The target was a WYL domain-containing protein from Pseudomonadota.

Target sequence: MQIITAIENKQLLSLTYKGLHRTVEPHAVGRSSTGNDVLRCYQITGAHTESGHDWNILTVAKIENLALTGQNFMAAQPDYKRGDKGMVTIYAEL

Starting nanobody, numbered sequentially along the chain: QVQLVESGGGSVQAGGSLRLSCAASGSYFILSAMAWFRQAPGKGREGVAVITAKGTTYDAVKGRFTISQDNAKNTLYLQMNSLKPEDTAMYYCAAVKIYDRYGNLLSESAYDYWGQGTQVTVSS

Predicted structure:
């Protein structure tokens, strides 16, 4: 529910991934070609595992402590494109 | 995958109230709709209430039942008030990742994931 709600309403999500707390703009959620549910998001705050990369694709099953923040973002990032090529099925997208 | 477990069923006298819970695990975060269904003995399974990720609700039991959710607990609720003997049924939680926006969310065919059910018995 929360990921779909956040995409539909442009809400920031707080979450923990690979042990690092993050605040993200969720842009798309769907199923990858390997059968995993994945989240395309733009990281606003928190640590990165790779320097200089604010765009992330997260495996939904590995997300911990996910919450709606009550904060909104106004629009998709300028470089965002609908129809995420990493997803064979898109459940929701900006 | 999503696993759904209902609880809160039981026996109550007519006019009473019960609150059903549906605990969800697995891919709860990506569900776009959830619903309560019921099946009385000798009858088909019928939709009772629906909630969408956009917050839209539908209620087939005109003001007596209220669907709600607690996202912090990944839990769906059904508050049942003014219970009648005709409300006696097995109650099921259901969920889906993608639904047809033109489809009927009170139809069991709209849902991919189902709980085991919890019995509600209303005596006169």
């Amino acid at each position: 529910m929360q990921i779909i709600t956040a995409i539909e309403n442009k809400q920031l999500l707080s979450l923990t991934y690979k042990g690092l707390h993050r605040t993200v703009e969720p842009h798309a959620v769907g199923r990858s070609s390997t059968g995993n549910d994945v989240l395309r998001c733009y990281q606003i705050t928190g640590a990165h595992t790779e320097s200089g990369h604010d765009w992330n694709i997260l495996t939904v099953a590995k997300i911990e402590n996910l919450a709606l923040t009550g904060q909104n973002f106004m629009a998709a990032q300028p470089d965002y494109k609908r129809g995420d090529k990493g997803m064979v099925t898109i459940y929701a997208e900006l | 995958q999503v696993q759904l477990v209902e609880s809160g069923g039981g026996s109550v006298q007519a006019g009473g109230s019960l609150r059903l819970s549906c605990a969800a695990s697995g891919s709860y975060f990506i569900l776009s709709a959830m619903a309560w269904f019921r099946q009385a003995p000798g009858k088909g399974r019928e939709g009772v209430a629906v909630i969408t990720a956009k917050g839209t609700t539908y209620d087939a039991v005109k003001g007596r039942f209220t669907i709600s959710q607690d996202n912090a607990k990944n839990t769906l609720y059904l508050q049942m008030n003014s219970l009648k003997p005709e409300d006696t049924a097995m109650y099921y939680c259901a969920a889906v990742k993608i639904y047809d926006r033109y489809g009927n969310l009170l139809s069991e065919s709209a849902y991919d994931y189902w709980g085991q059910g919890t019995q509600v018995t209303v005596s006169s």

All structures and outcomes described here were computed, and none was measured in an experiment.

Trial 1 introduced Phe29Leu + Ala53Phe, and this form was predicted to perform about on a par with the starting design, which remained the template. In CDR1, Leu29 kept the backbone hydrogen bonds to the target's Met1, Gln2 and Ile3 and still lay against Ile3 and Leu66, trading its packing on Gln2 for Val60. In CDR2, Phe53 reached target Glu8 but left Met1, while the binder's Tyr28 and Leu31 also lost packing. Gains and losses may have cancelled.

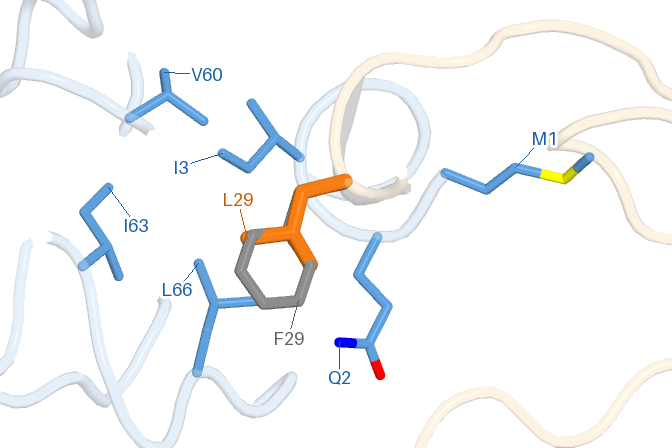
Phe29Leu beside target Ile3, Val60 and Leu66, with the old side chain gray, the new one orange and target residues blue. In every panel, a dashed line is a polar contact in that particular model; the text follows the consensus of the predictions, so the two can differ.

With Ile30Met + Leu31Arg, in trial 2, the modelled interaction suffered badly. In the template's CDR1, Ile30 rested against target Asp37, Val60 and Tyr91, and Leu31 held Met1 through packing and a backbone hydrogen bond. The variant could not be placed reliably, perhaps because a flexible methionine and a charged arginine suited this largely nonpolar surface poorly.

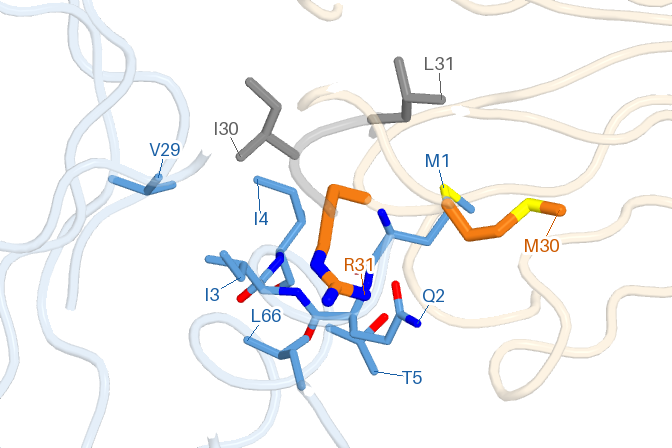
Ile30Met + Leu31Arg, overlaid on the template's pose, near target Met1, Ile3 and Val29.

In trial 3, Lys97Arg + Ile98Arg sharply lowered the predicted affinity. Lys97 in CDR3 had formed a salt bridge with target Asp37 and leaned on Tyr91, while Ile98 only grazed Ile90 and Tyr91. No dependable pose emerged even though position 97 stayed positive, so the bulk of adjacent arginines may have been the difficulty.

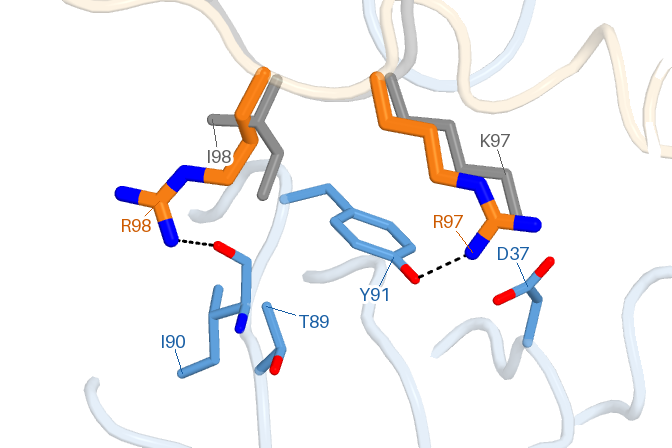
Lys97Arg + Ile98Arg beside target Asp37, Ile90 and Tyr91.

The expectation for Ser32Val + Ile51Phe, in trial 4, was much weaker binding. Ser32 in CDR1 and Ile51 in CDR2 had merely brushed target Met1, with the serine also near Ile4. Such slight contacts did not explain why the variant lacked a clear pose, though larger side chains might have disturbed the nanobody's own loops.

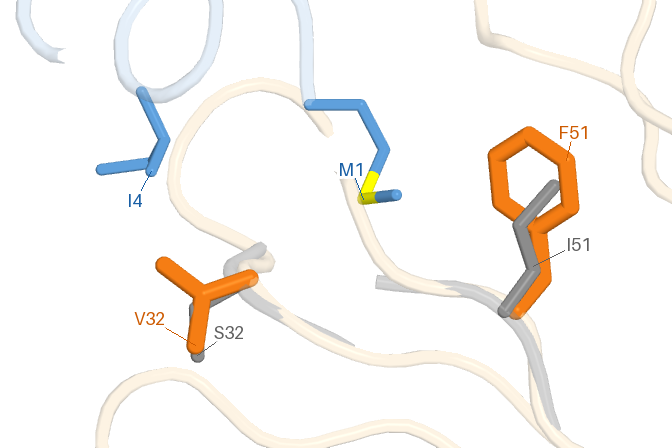
Ser32Val + Ile51Phe, overlaid on the template's pose, near target Met1 and Ile4.

When the binder took on Leu31Phe + Ile98Asp in trial 5, the result was a loss in predicted binding. The variant's placement was uncertain. An aromatic ring may have fitted target Met1 less well than Leu31 had, and Asp98 would have brought a negative charge to the edge of the target's Ile90 and Tyr91.

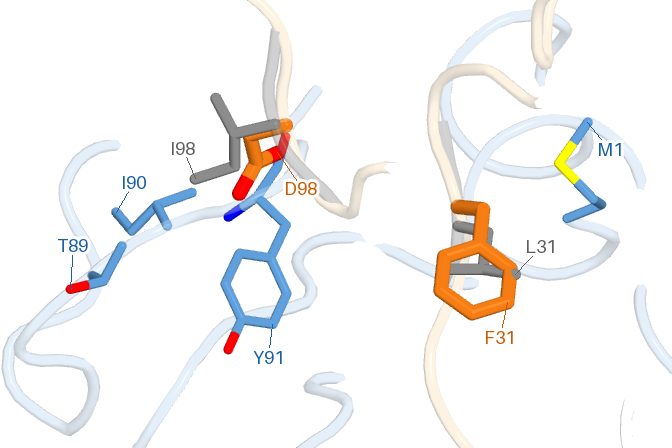
Leu31Phe + Ile98Asp, overlaid on the template's pose, near target Met1, Ile90 and Tyr91.

The Lys54Tyr + Lys97Gln form of trial 6 was computed to perform far worse than the template. Both lysines had made salt bridges, Lys54 from CDR2 to target Glu8 and Lys97 from CDR3 to target Asp37. Neutral replacements could not supply those charge pairs, a plausible reason why no convincing complex was found.

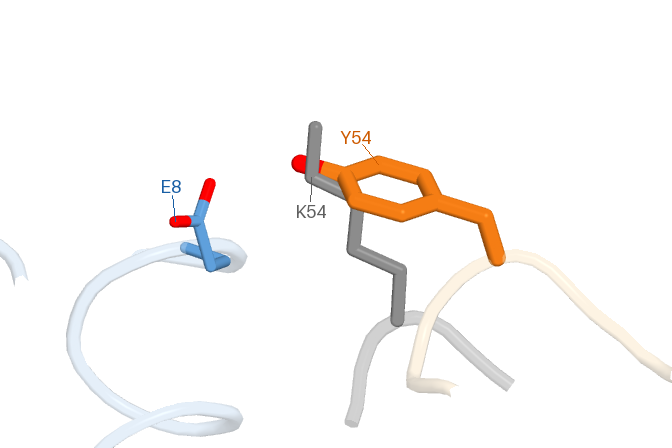
Lys54Tyr, overlaid on the template's pose, beside target Glu8.

In trial 7, the predicted interaction with the Phe29Gln + Ser32Asp variant suffered greatly. Phe29 had nestled against the target's Ile3 and Leu66, and Ser32 had sat near Met1 and Ile4. The variant had no well-defined pose, and I suspected that an amide and a carboxylate were poor partners for these hydrophobic residues.

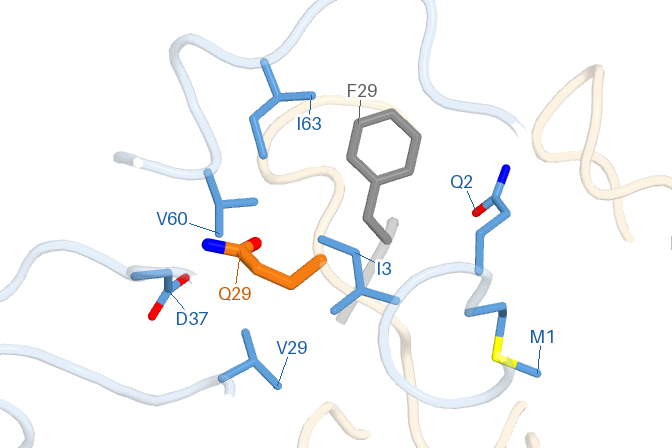
Phe29Gln, overlaid on the template's pose, near target Gln2, Ile3 and Val60.

Ile51Leu + Ala53Pro, in trial 8, cut the computed affinity steeply and left the docking unresolved. Ile51 had hardly met the target, but Ala53 had packed against Met1 and Ile4 and hydrogen-bonded through its backbone to Thr5. Proline, which has no amide hydrogen and restricts the main chain, may have disrupted that arrangement.

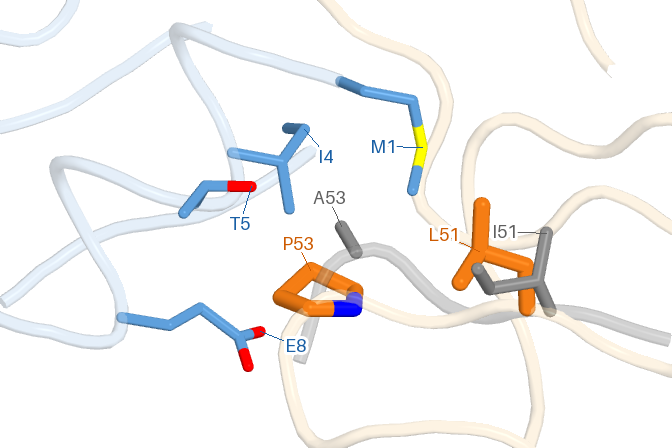
Ile51Leu + Ala53Pro beside target Met1, Ile4 and Thr5.

For trial 9, Phe29Arg + Ile98Leu was expected to weaken binding severely. No trustworthy pose was available to inspect. The exchange at the peripheral position 98 was chemically mild, so the likelier cause was a charged arginine where Phe29 had covered target Ile3 and Leu66, although the pair did not isolate it.

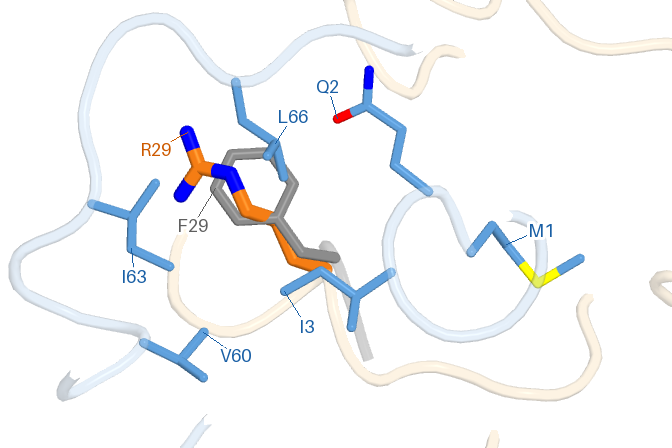
Phe29Arg beside target Ile3, Val60 and Leu66.

Giving the binder Tyr28Phe + Lys97Met in trial 10 resulted in weaker modelled binding. Tyr28 in CDR1 had lain against target Met1 and Gln2, with a backbone hydrogen bond to Met1 that phenylalanine could in principle keep. Methionine, however, could not replace the Lys97 salt bridge to target Asp37, which may have contributed to the variant's doubtful placement.

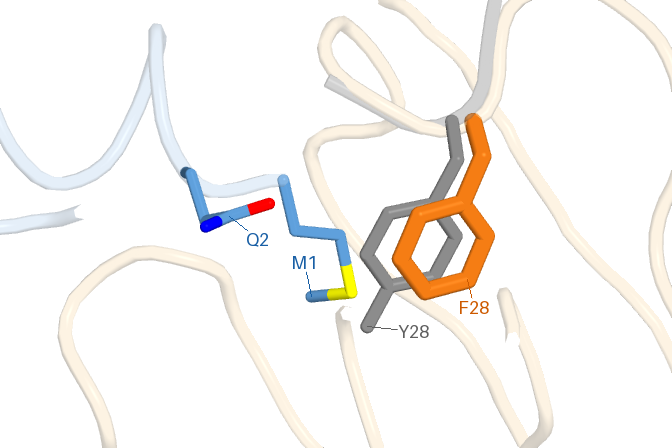
Tyr28Phe beside target Met1 and Gln2.

In trial 11, the Leu31Ala + Ala53Pro form was predicted to perform worse than the template. Both original residues had touched target Met1, and the variant settled into no reliable pose. Alanine removed most of the leucine's packing surface, while proline may again have interfered with the backbone bond to target Thr5.

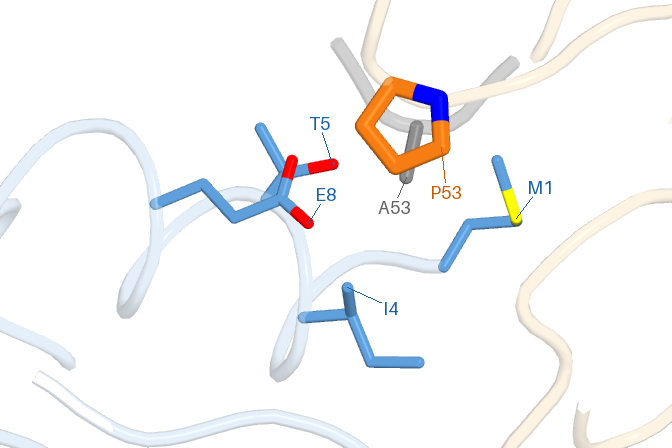
Ala53Pro beside target Met1, Ile4 and Thr5.

With Phe29Leu + Ile98Lys, in trial 12, the modelled interaction benefited. Leu29 retained the phenylalanine's contacts and added target Val60, and Lys98 made a hydrogen bond to the backbone of target Ile90, which isoleucine had only skimmed. The binder's Tyr28 lost its packing on Gln2. Since Leu29 had brought no net gain alongside Phe53, either Lys98 helped here or Phe53 had masked a benefit there. Both mutations were carried into the new template.

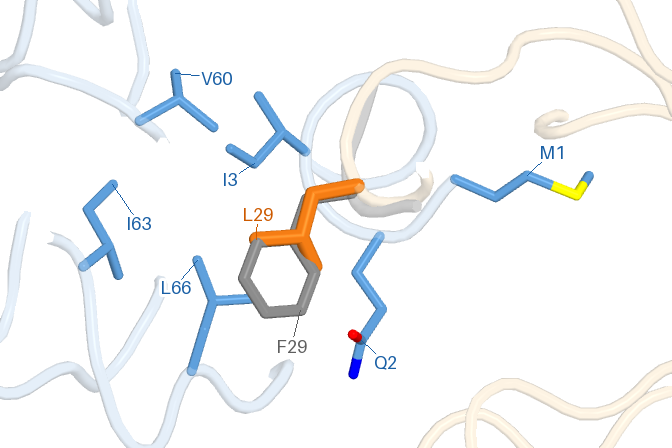
Phe29Leu beside target Gln2, Ile3, Val60 and Leu66.

Tyr28Leu + Ile30Leu, in trial 13, greatly reduced the predicted affinity. Tyr28 by then contributed just its backbone bond to target Met1, whereas Ile30 still fitted against Asp37, Val60 and Tyr91. Moving the side-chain branch away from the backbone at position 30 may have spoiled that fit, but the complex was too uncertain to show it.

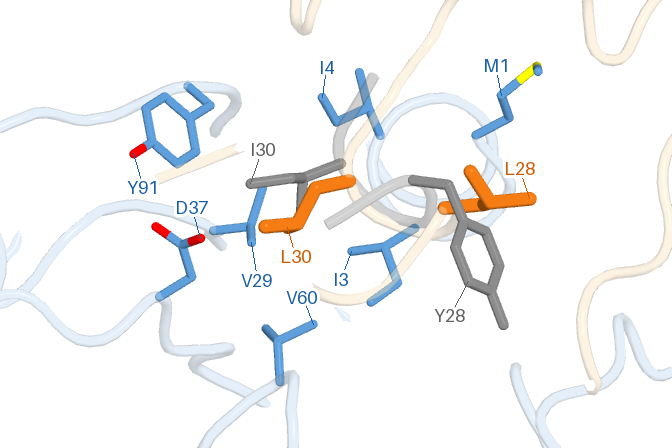
Tyr28Leu + Ile30Leu near target Met1, Asp37, Val60 and Tyr91.

The prediction for Ser27Arg + Leu31Phe, in trial 14, was much weaker binding, without a credible pose. Ser27 in CDR1 had scarcely reached target Asp37, and offering that acid an arginine brought no evident reward. Phe31 had now appeared in two unfavorable pairs, hinting that target Met1 was better matched by leucine.

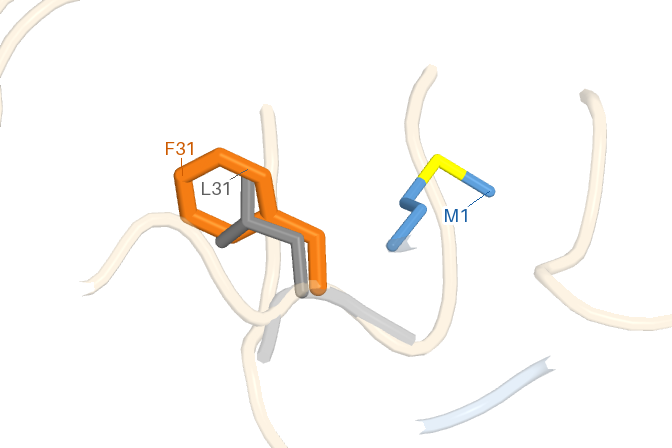
Leu31Phe, overlaid on the template's pose, beside target Met1.

When the binder took on Leu29Met + Leu31Thr in trial 15, a large loss of computed binding followed. Leu29 had sat among target Gln2, Ile3, Val60 and Leu66, and Leu31 against Met1. The new contacts could not be established, but an unbranched methionine and a smaller, polar threonine plausibly filled those sites less snugly.

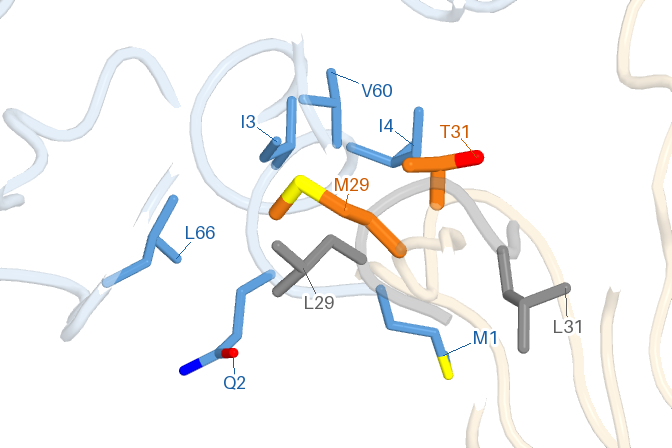
Leu29Met + Leu31Thr, overlaid on the template's pose, near target Met1, Ile3, Val60 and Leu66.

The Ser27Tyr + Lys97Phe form of trial 16 was predicted to perform far worse than the template, and its position on the target was unclear. Phenylalanine might still have lain against target Tyr91, but it could not pair with Asp37 as Lys97 had. Tyr27 may also have crowded that same aspartate.

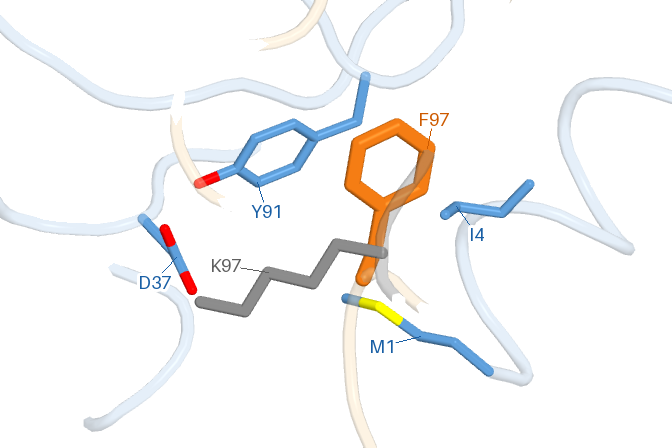
Lys97Phe beside target Asp37 and Tyr91.

In trial 17, the computed interaction with the Tyr28Val + Ile30Val variant improved. Val28 kept the backbone bond to target Met1, so that bond needed no aromatic ring. Val30 stayed against Val60 and Tyr91 but left Asp37, and the binder's Leu29 lost its backbone bond to Gln2. These contacts did not explain the gain, though β-branched valines may have favored an extended backbone along the target's first residues. This variant became the template.

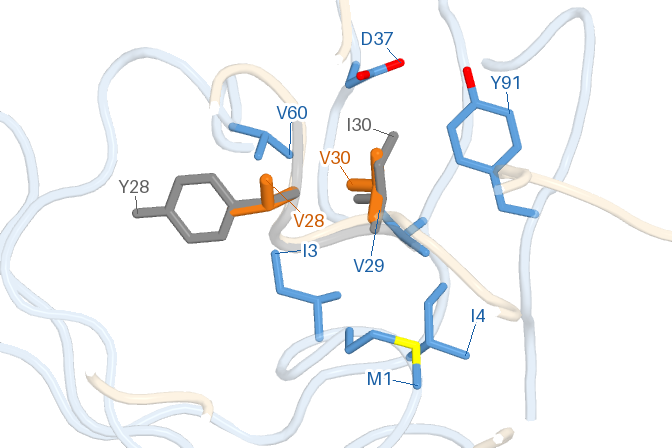
Tyr28Val + Ile30Val near target Met1, Asp37, Val60 and Tyr91.

Ser32Tyr + Lys54Asn, in trial 18, lowered the expected affinity drastically and gave no secure pose. In this template Ser32 packed against target Ile4, where a tyrosine may have been too large. The shorter, neutral Asn54 also gave up the charge behind the salt bridge to target Glu8, and either change could have been responsible.

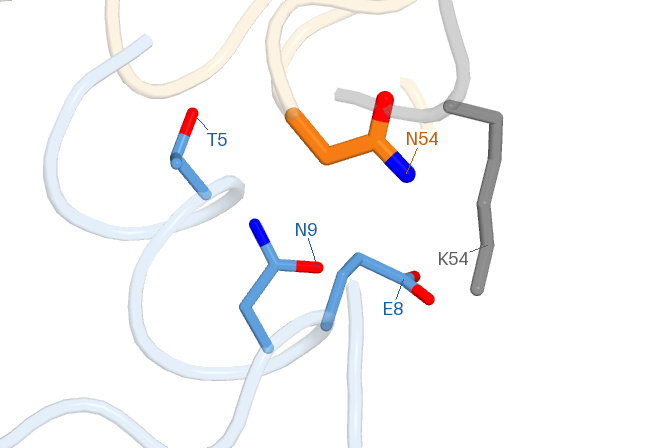
Lys54Asn, overlaid on the template's pose, near target Thr5, Glu8 and Asn9.

For trial 19, Gly103Arg + Ala110Val was predicted to strengthen binding, and both mutations were kept. Neither CDR3 position touched the target consistently before or after, so direct contacts offered no explanation. Replacing a flexible glycine and enlarging an alanine might have steadied the loop carrying Lys97 and Lys98, but that was conjecture.

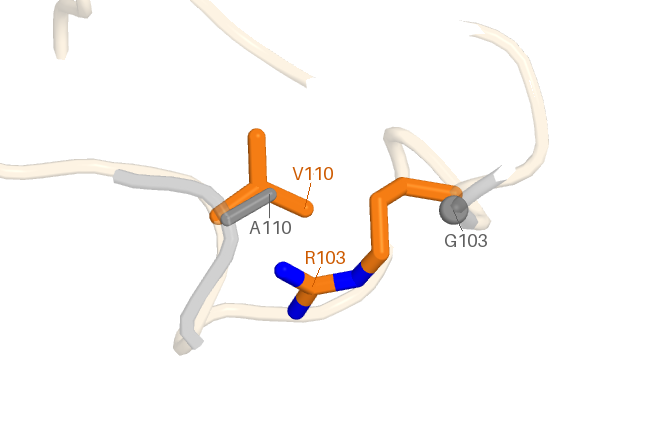
Gly103Arg + Ala110Val, with no target residue close enough to be drawn.

That variant was the best design overall, combining Tyr28Val + Phe29Leu + Ile30Val + Ile98Lys + Gly103Arg + Ala110Val. It was predicted to bind far better than the starting nanobody, with an interface modelled at moderate confidence.

Final sequence: QVQLVESGGGSVQAGGSLRLSCAASGSVLVLSAMAWFRQAPGKGREGVAVITAKGTTYDAVKGRFTISQDNAKNTLYLQMNSLKPEDTAMYYCAAVKKYDRYRNLLSESVYDYWGQGTQVTVSS

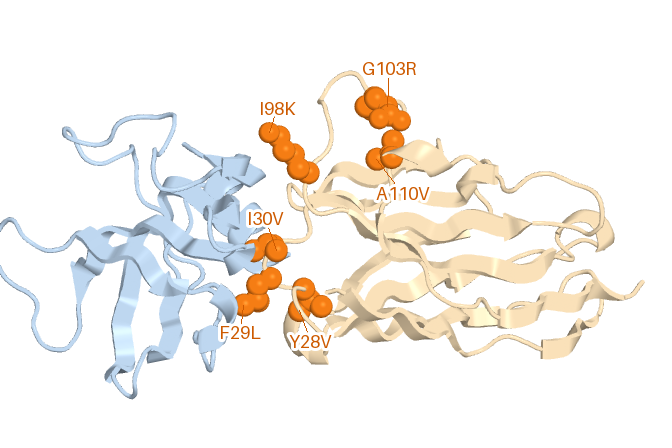
The whole final complex, with the target pale blue, the binder pale orange and side chains that differ from the start as orange spheres.

The predictions favored a binder that gripped the target's first residues with its CDR1 backbone and laid aliphatic side chains around them. Val28 and Leu29 supplied the backbone bonds to target Met1, with Leu29 also bonding to Ile3 and covering Ile3, Val60 and Leu66. Val30 met target Val60 and Tyr91 and, in the final model, Asp37 again. The binder's Leu31, Met34 and Ala53 surrounded target Met1, Ala53 also engaged Ile4 and Thr5, and framework Asn71 rested on Gln2.

Around this core, the predictions favored lysines: at 97 for the salt bridge to target Asp37, at 98 for the backbone of Ile90, and at 54 against Glu8, although that last contact ended as packing without a salt bridge. Arg103 and Val110 were favored as a pair despite making no steady contact.

The disfavored designs put polar or charged residues at binder positions 29 or 31, larger ones at 27 or 32, methionine or leucine at 30, or proline at 53, or else replaced Leu31, Ile51, Lys54 or Lys97. Because mutations always came in pairs, these were cautions about combinations, and they were best supported at Leu31 and Lys97, where every one of several different replacements accompanied weaker predicted binding.